# Shaping a minibinder for a DUF4160 domain

The target is a DUF4160 domain-containing protein from Bacteriovoracaceae, possibly one domain of it.

Target sequence: MPKLYEYKGLVIFFYSNEHEPIHVHAQYGDTEGKIEIVLLMGQIVGLKYERVTGRKSLNRSKRLQFEKLVKVLADEIVQSWINYFVLHKKIITKKIDLKL

Starting minibinder: SKREIFKKFVPYMLKLLEEAEKKAEKNGNSDEAFEKALKKFFKELESEDIPDHQKKFLINIFLILLRILRKKMSS

All structures and binding effects described here are computed predictions, not laboratory measurements.

## Helix 3 beside the target's Met41 and Gly42

Problem 1: Would the binder bind better or worse with phenylalanine in place of Arg67?

Solution: Neither, predicted binding is similar. The arginine hydrogen-bonds to the backbone of target Gly42, whereas the ring simply rests against that residue, and binder Ile68 loses contact with target Ile82. The new packing may offset these losses. The starting design remains the best design so far.

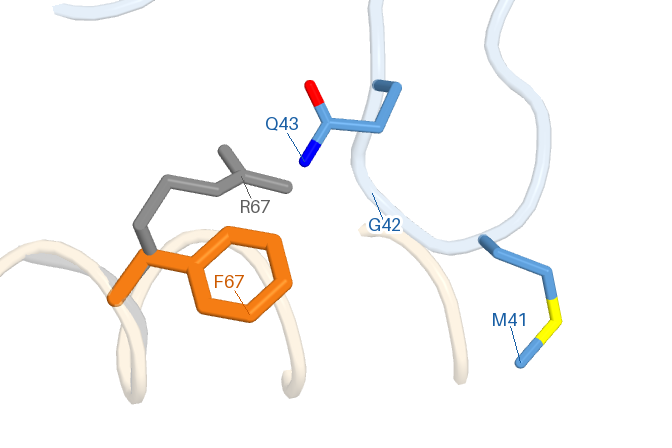
Phenylalanine (orange, new) in place of binder Arg67 (gray, old), with target Met41, Gly42 and Gln43 (blue). In every panel, a dashed line is a polar contact in that particular model; the text goes by what most predictions agree on, which may be fewer bonds.

Problem 2: Is the variant with tyrosine in place of Leu63 predicted to bind the target more strongly?

Solution: No, it appears comparable in the model and is not kept. Leucine lies against target Met41 and Gly42, while tyrosine meets only Met41. Either side chain seems to offer the methionine enough nonpolar surface.

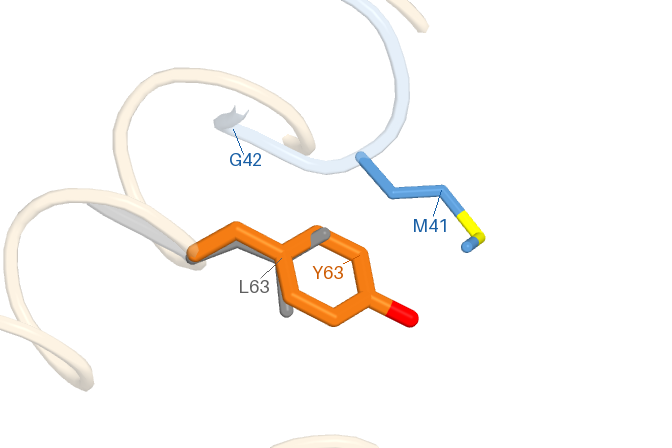
Tyrosine in place of binder Leu63, with target Met41 and Gly42.

## Helices 1 and 3 across the target's loops and helix

Problem 3: Could leucine in place of Arg3, tyrosine in place of Phe57 and asparagine in place of Arg67 give the binder a tighter hold?

Solution: No, a far looser hold is predicted. Binder position 3 leaves target His19. Tyr57 keeps target Glu20 and Trp81 but loses His19, Pro21 and Ile22, while Asn67 preserves the bond to target Gly42. Elsewhere, the hydrogen bond to target Glu20 and some packing against Ile82 disappear. The loop around His19 looks less well covered, but no single substitution can be blamed.

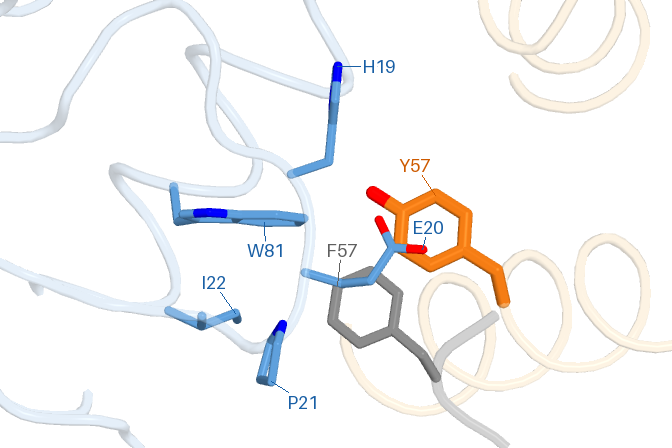
Tyrosine in place of binder Phe57, with target His19 to Ile22 and Trp81.

Problem 4: Would the binder bind better or worse with leucine in place of Phe6?

Solution: Much worse, according to the prediction. The phenylalanine sits among the rings of target His19, Trp81 and Phe85. Leucine meets target Val86 instead, and the binder shifts. Its Phe57 loses target His19 and Pro21, and its His53 loses the bond to Glu20. A new salt bridge from binder Arg67 to target Asp75 does not compensate. The aromatic cluster probably needs a broad, flat partner.

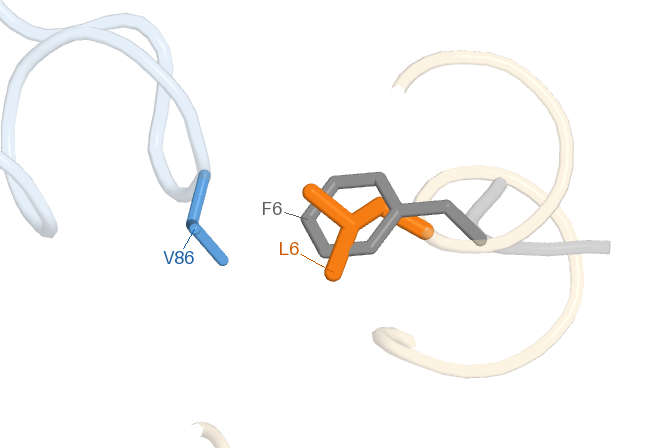
Leucine in place of binder Phe6, with target Val86 and the old binder laid onto the new pose.

Problem 5: Is the variant with glutamate in place of Asn60 predicted to bind more strongly?

Solution: No, it is predicted to bind more weakly. Both residues touch target Leu39 and hydrogen-bond to the backbone of Met41 and Gly42, and packing merely moves from Gly42 to Leu40. These contacts explain little, though a charged group may be costlier to take out of water than a neutral amide.

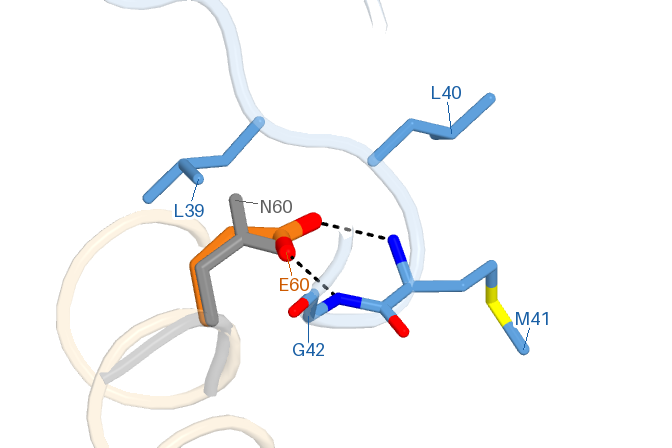
Glutamate in place of binder Asn60, with target Leu39 to Gly42.

Problem 6: Could tyrosine in place of His53 give the binder a tighter hold on the target?

Solution: No, the modelled hold stays similar. The histidine's hydrogen bond to target Glu20 gives way to a glancing contact, and binder Phe57 loses target His19 and Ile22. That hydrogen bond seems dispensable.

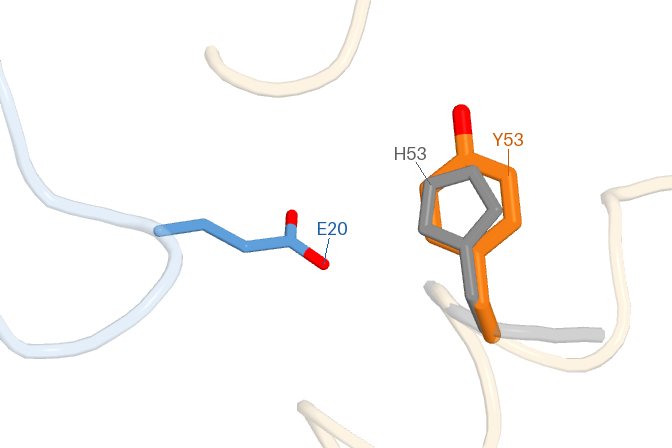
Tyrosine in place of binder His53, with target Glu20.

Problem 7: Would the binder bind better or worse with tyrosine in place of Arg3?

Solution: Worse, the model suggests. Both side chains lean on target His19, so the contacts do not explain the drop. Arginine's positive charge may suit a loop that also carries the target's acidic Glu18 and Glu20.

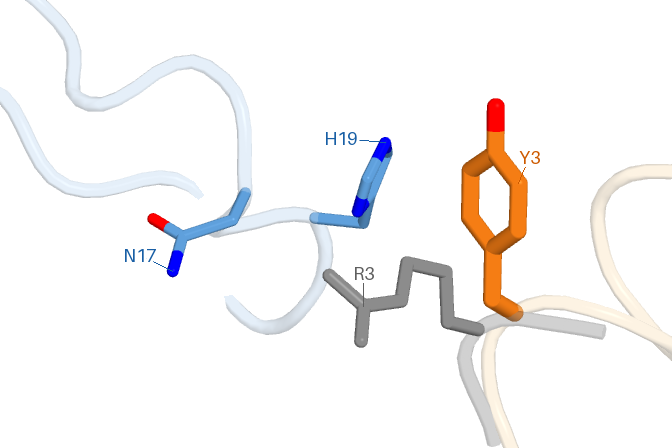
Tyrosine in place of binder Arg3, with target Asn17 and His19.

Problem 8: Is the variant with tryptophan in place of Ile61 predicted to bind more strongly?

Solution: No, predicted binding is far weaker. Isoleucine fits against target Trp81 and Ile82, but with tryptophan the binder cannot be placed reliably. The double ring is probably too bulky for the space between the helices.

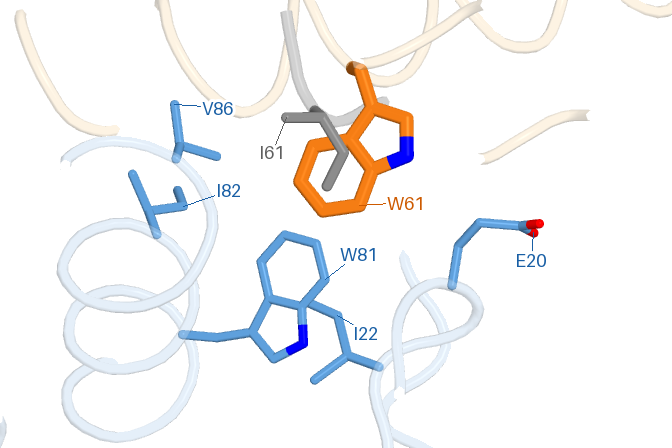
Tryptophan in place of binder Ile61, with target Glu20, Ile22, Trp81, Ile82 and Val86.

Problem 9: Could tyrosine in place of Phe57, arginine in place of Ile61 and glutamate in place of Arg67 tighten the binder's hold?

Solution: No, the computed hold is far looser. The original residues engage the target's His19 loop, Trp81, Ile82 and Gly42, whereas the variant's position is too uncertain to assign contacts. A charge facing nonpolar Trp81 and Ile82 could be costly, but the substitutions' effects cannot be separated.

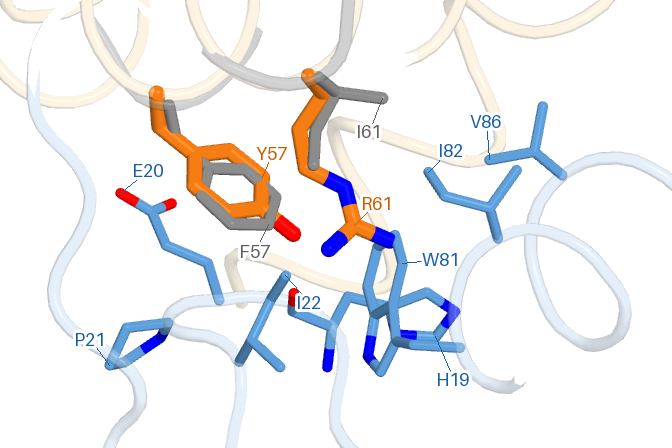
Tyrosine in place of binder Phe57 and arginine in place of Ile61, laid onto the earlier pose, with target His19 to Ile22, Trp81, Ile82 and Val86.

Problem 10: Would the binder bind better or worse with valine in place of Ile61?

Solution: Neither, it is expected to be similar. Valine keeps target Trp81 but no longer reaches Ile82, and binder His53 loses its bond to target Glu20. A slightly smaller side chain with the same branching apparently still fits.

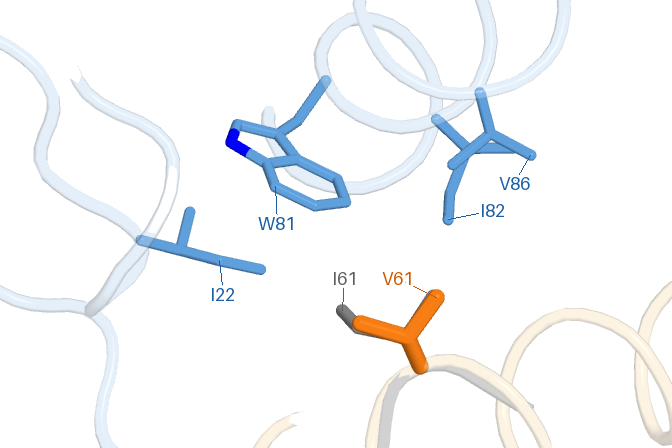
Valine in place of binder Ile61, with target Ile22, Trp81, Ile82 and Val86.

Problem 11: Is the variant with lysine in place of Phe57 predicted to bind more strongly?

Solution: No, it binds far more weakly in the model. The ring nestles between target Trp81 and the loop from His19 to Ile22, while lysine only grazes Glu20 and Pro21. Binder Ile59 gains target Met41, but binder Phe6 loses target His19 and Phe85, and the bond to Glu20 goes. A flexible, charged chain seems unable to fill the ring's place.

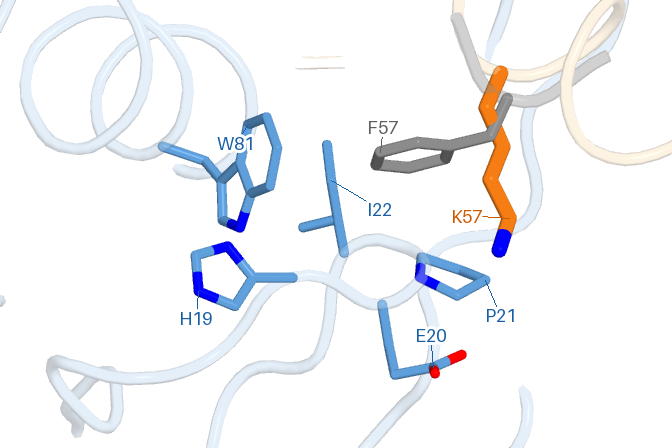
Lysine in place of binder Phe57, with target His19 to Ile22 and Trp81.

Problem 12: Could methionine in place of Ile61 give the binder a tighter hold?

Solution: No, a much looser hold is predicted. The fit against target Trp81 and Ile82 is replaced by no dependable arrangement. Since valine is tolerated while methionine and tryptophan are not, this position probably needs a compact, branched shape as well as nonpolar character.

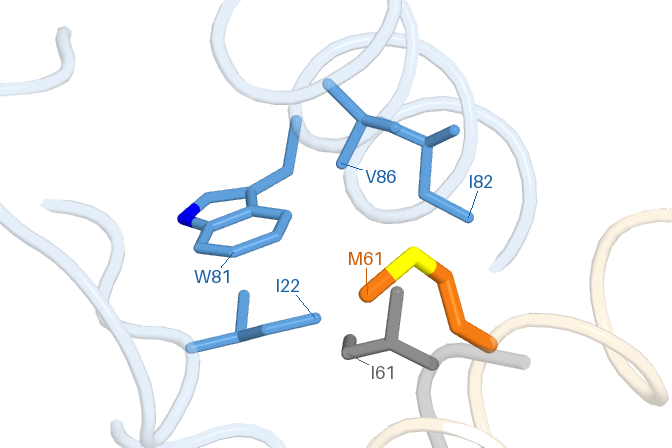
Methionine in place of binder Ile61, with target Ile22, Trp81, Ile82 and Val86.

Problem 13: Would the binder bind better or worse with methionine in place of Phe6?

Solution: Much worse, by prediction. Where the ring meets target His19, Trp81 and Phe85, methionine just brushes Trp81 and Val86. Binder Arg3 and Phe57 also lose target His19. As with leucine, a nonpolar chain seems a poor stand-in for a ring. The starting design is still the best design so far.

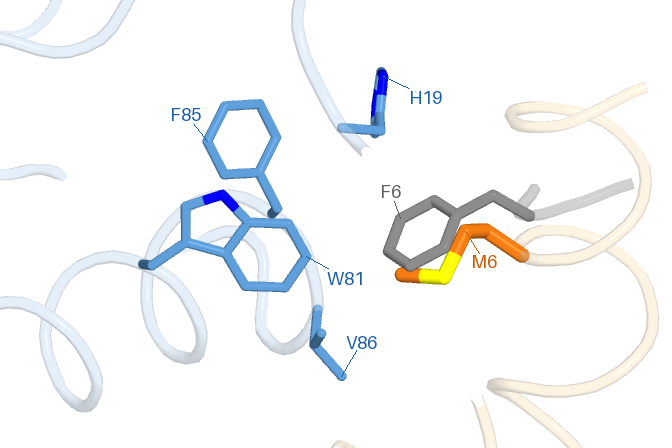
Methionine in place of binder Phe6, with target His19, Trp81, Phe85 and Val86.

Problem 14: Is the variant with glutamine in place of Glu44, histidine in place of Phe57 and tyrosine in place of Leu63 predicted to bind more strongly?

Solution: Yes, predicted binding is stronger. Binder His57 keeps a ring against target Glu20, Pro21 and Trp81 and hydrogen-bonds to the backbone of His19, which phenylalanine's side chain cannot do. Binder Tyr63 keeps target Met41 but not Gly42, and position 44 has no lasting target contact before or after. Binder Arg3, Ile64 and Leu65 lose their packing with target His19, Leu39 and Ile82, respectively.

A polar ring plausibly suits the loop's backbone, but histidine is not tested alone, so the gain belongs to the combination. All three substitutions are carried forward in the best design so far.

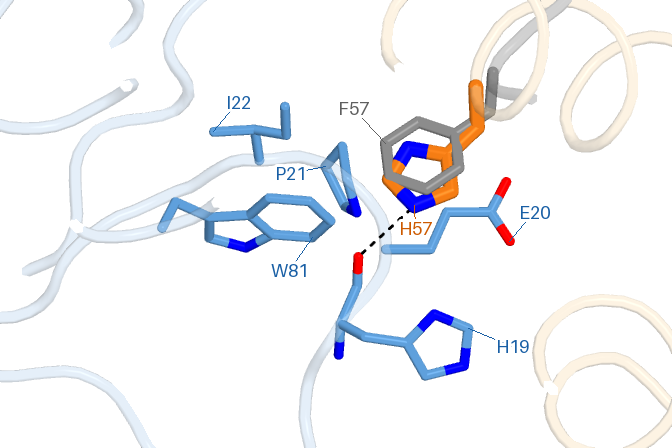
Histidine in place of binder Phe57, with target His19 to Ile22 and Trp81.

## The edges of the interface

Problem 15: Could phenylalanine in place of Arg67 give this updated binder a tighter hold?

Solution: No, the predicted hold is far looser. The hydrogen bond to target Gly42 becomes packing against Gly42 and Gln43, and the binder moves. Despite new contacts with target Glu20, Val86 and Leu87, binder Phe6 loses target His19 and Trp81, and binder His57 loses Pro21. The same substitution made little difference in the first trial, so its effect appears to depend on the surrounding sequence.

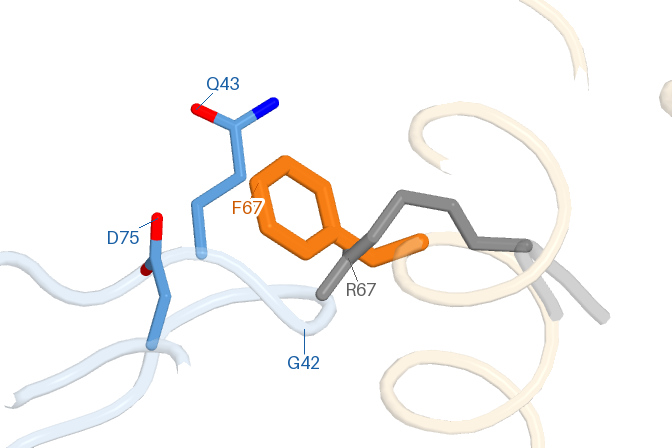
Phenylalanine in place of binder Arg67, with target Gly42, Gln43 and Asp75.

Problem 16: Would the binder bind better or worse with arginine in place of Lys2, alanine in place of Arg3 and aspartate in place of Tyr63?

Solution: Worse, the prediction indicates. Binder positions 2 and 3 only skim the target's His19 loop before and after, position 63 still meets target Met41, and binder Ile64 regains target Leu39. The contacts offer no clear explanation, and none of the substitutions is isolated.

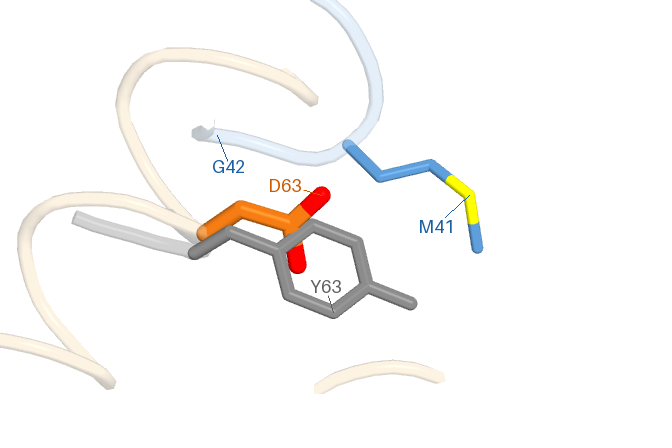
Aspartate in place of binder Tyr63, with target Met41 and Gly42.

Problem 17: Is the variant with asparagine in place of Ile68 predicted to bind more strongly?

Solution: Yes, it binds more strongly in the model. Isoleucine hardly reaches target Gln79 and Ile82, whereas asparagine hydrogen-bonds to Gln79. An amide likely suits this polar neighbour better than a loosely placed hydrocarbon does. Asn68 joins the best design so far.

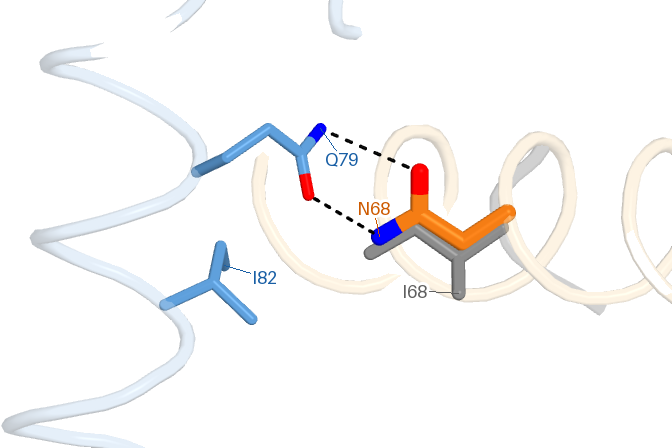
Asparagine in place of binder Ile68, with target Gln79 and Ile82.

## The contact face of helix 3 and neighbouring helix 2

Problem 18: Could asparagine in place of His57, threonine in place of Asn60 and threonine in place of Ile64 tighten the binder's hold?

Solution: No, a far looser hold is expected. Beforehand, His57 bonds to target His19, Asn60 bonds to the backbone of target Met41 and Gly42, and Ile64 covers target Gly42, Val78 and Ile82. Afterwards, no trustworthy complex emerges. Removing a ring, an amide and nonpolar bulk together probably disturbs too much, though each one's share is unknown.

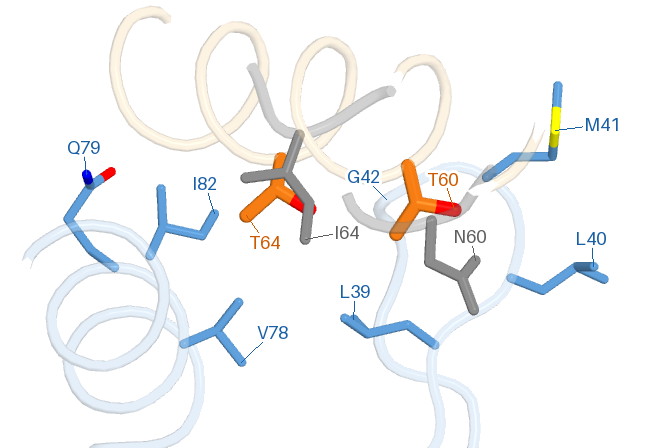
Threonines in place of binder Asn60 and Ile64, with target Leu39 to Gly42, Val78, Gln79 and Ile82.

Problem 19: Would the binder bind better or worse with aspartate in place of Glu46?

Solution: Neither, computed binding is similar. This helix 2 position makes no persistent target contact with either residue, and the charge is unchanged, which probably explains the result. Glu46 stays.

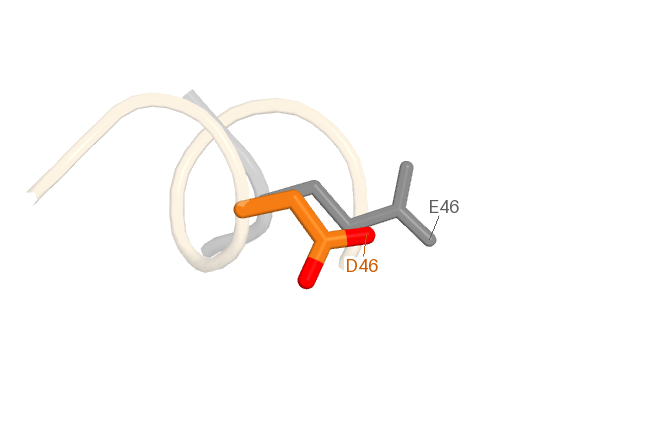
Aspartate in place of binder Glu46, with no target residue near enough to draw.

## The whole interface

The best design overall carries glutamine in place of Glu44, histidine in place of Phe57, tyrosine in place of Leu63 and asparagine in place of Ile68. It is predicted to bind better than the starting design, with a confidently modelled interface.

Final minibinder: SKREIFKKFVPYMLKLLEEAEKKAEKNGNSDEAFEKALKKFFKQLESEDIPDHQKKHLINIFYILLRNLRKKMSS

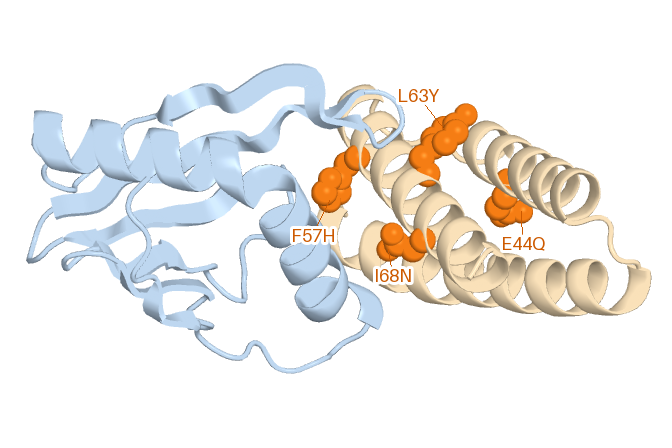
The final complex, with the target pale blue, the binder pale orange and the side chains that differ from the start as orange spheres.

The predictions favor a closely fitted core around target Trp81. Binder position 6 does best with phenylalanine among target His19, Trp81 and Phe85. Position 57 suits a ring, and the best design's histidine also hydrogen-bonds to target His19. Position 61 calls for compact, branched isoleucine or valine. Binder Val10, Leu14, Ile64 and Leu65 extend the nonpolar contact along the target's helix, though none is tested alone.

Around that core, the predictions favor polar partners on the binder: Asn60 for the backbone of target Met41 and Gly42, Arg67 for the backbone of Gly42, and Asn68 for target Gln79. Binder positions 53 and 63 appear more forgiving, as each accepts tyrosine.

The substitutions to avoid, by these predictions, are leucine or methionine at binder position 6, lysine at 57, methionine or tryptophan at 61, glutamate at 60 and tyrosine at 3. Phenylalanine at 67 is also a risk, because it is tolerated in one version of the binder and costly in another.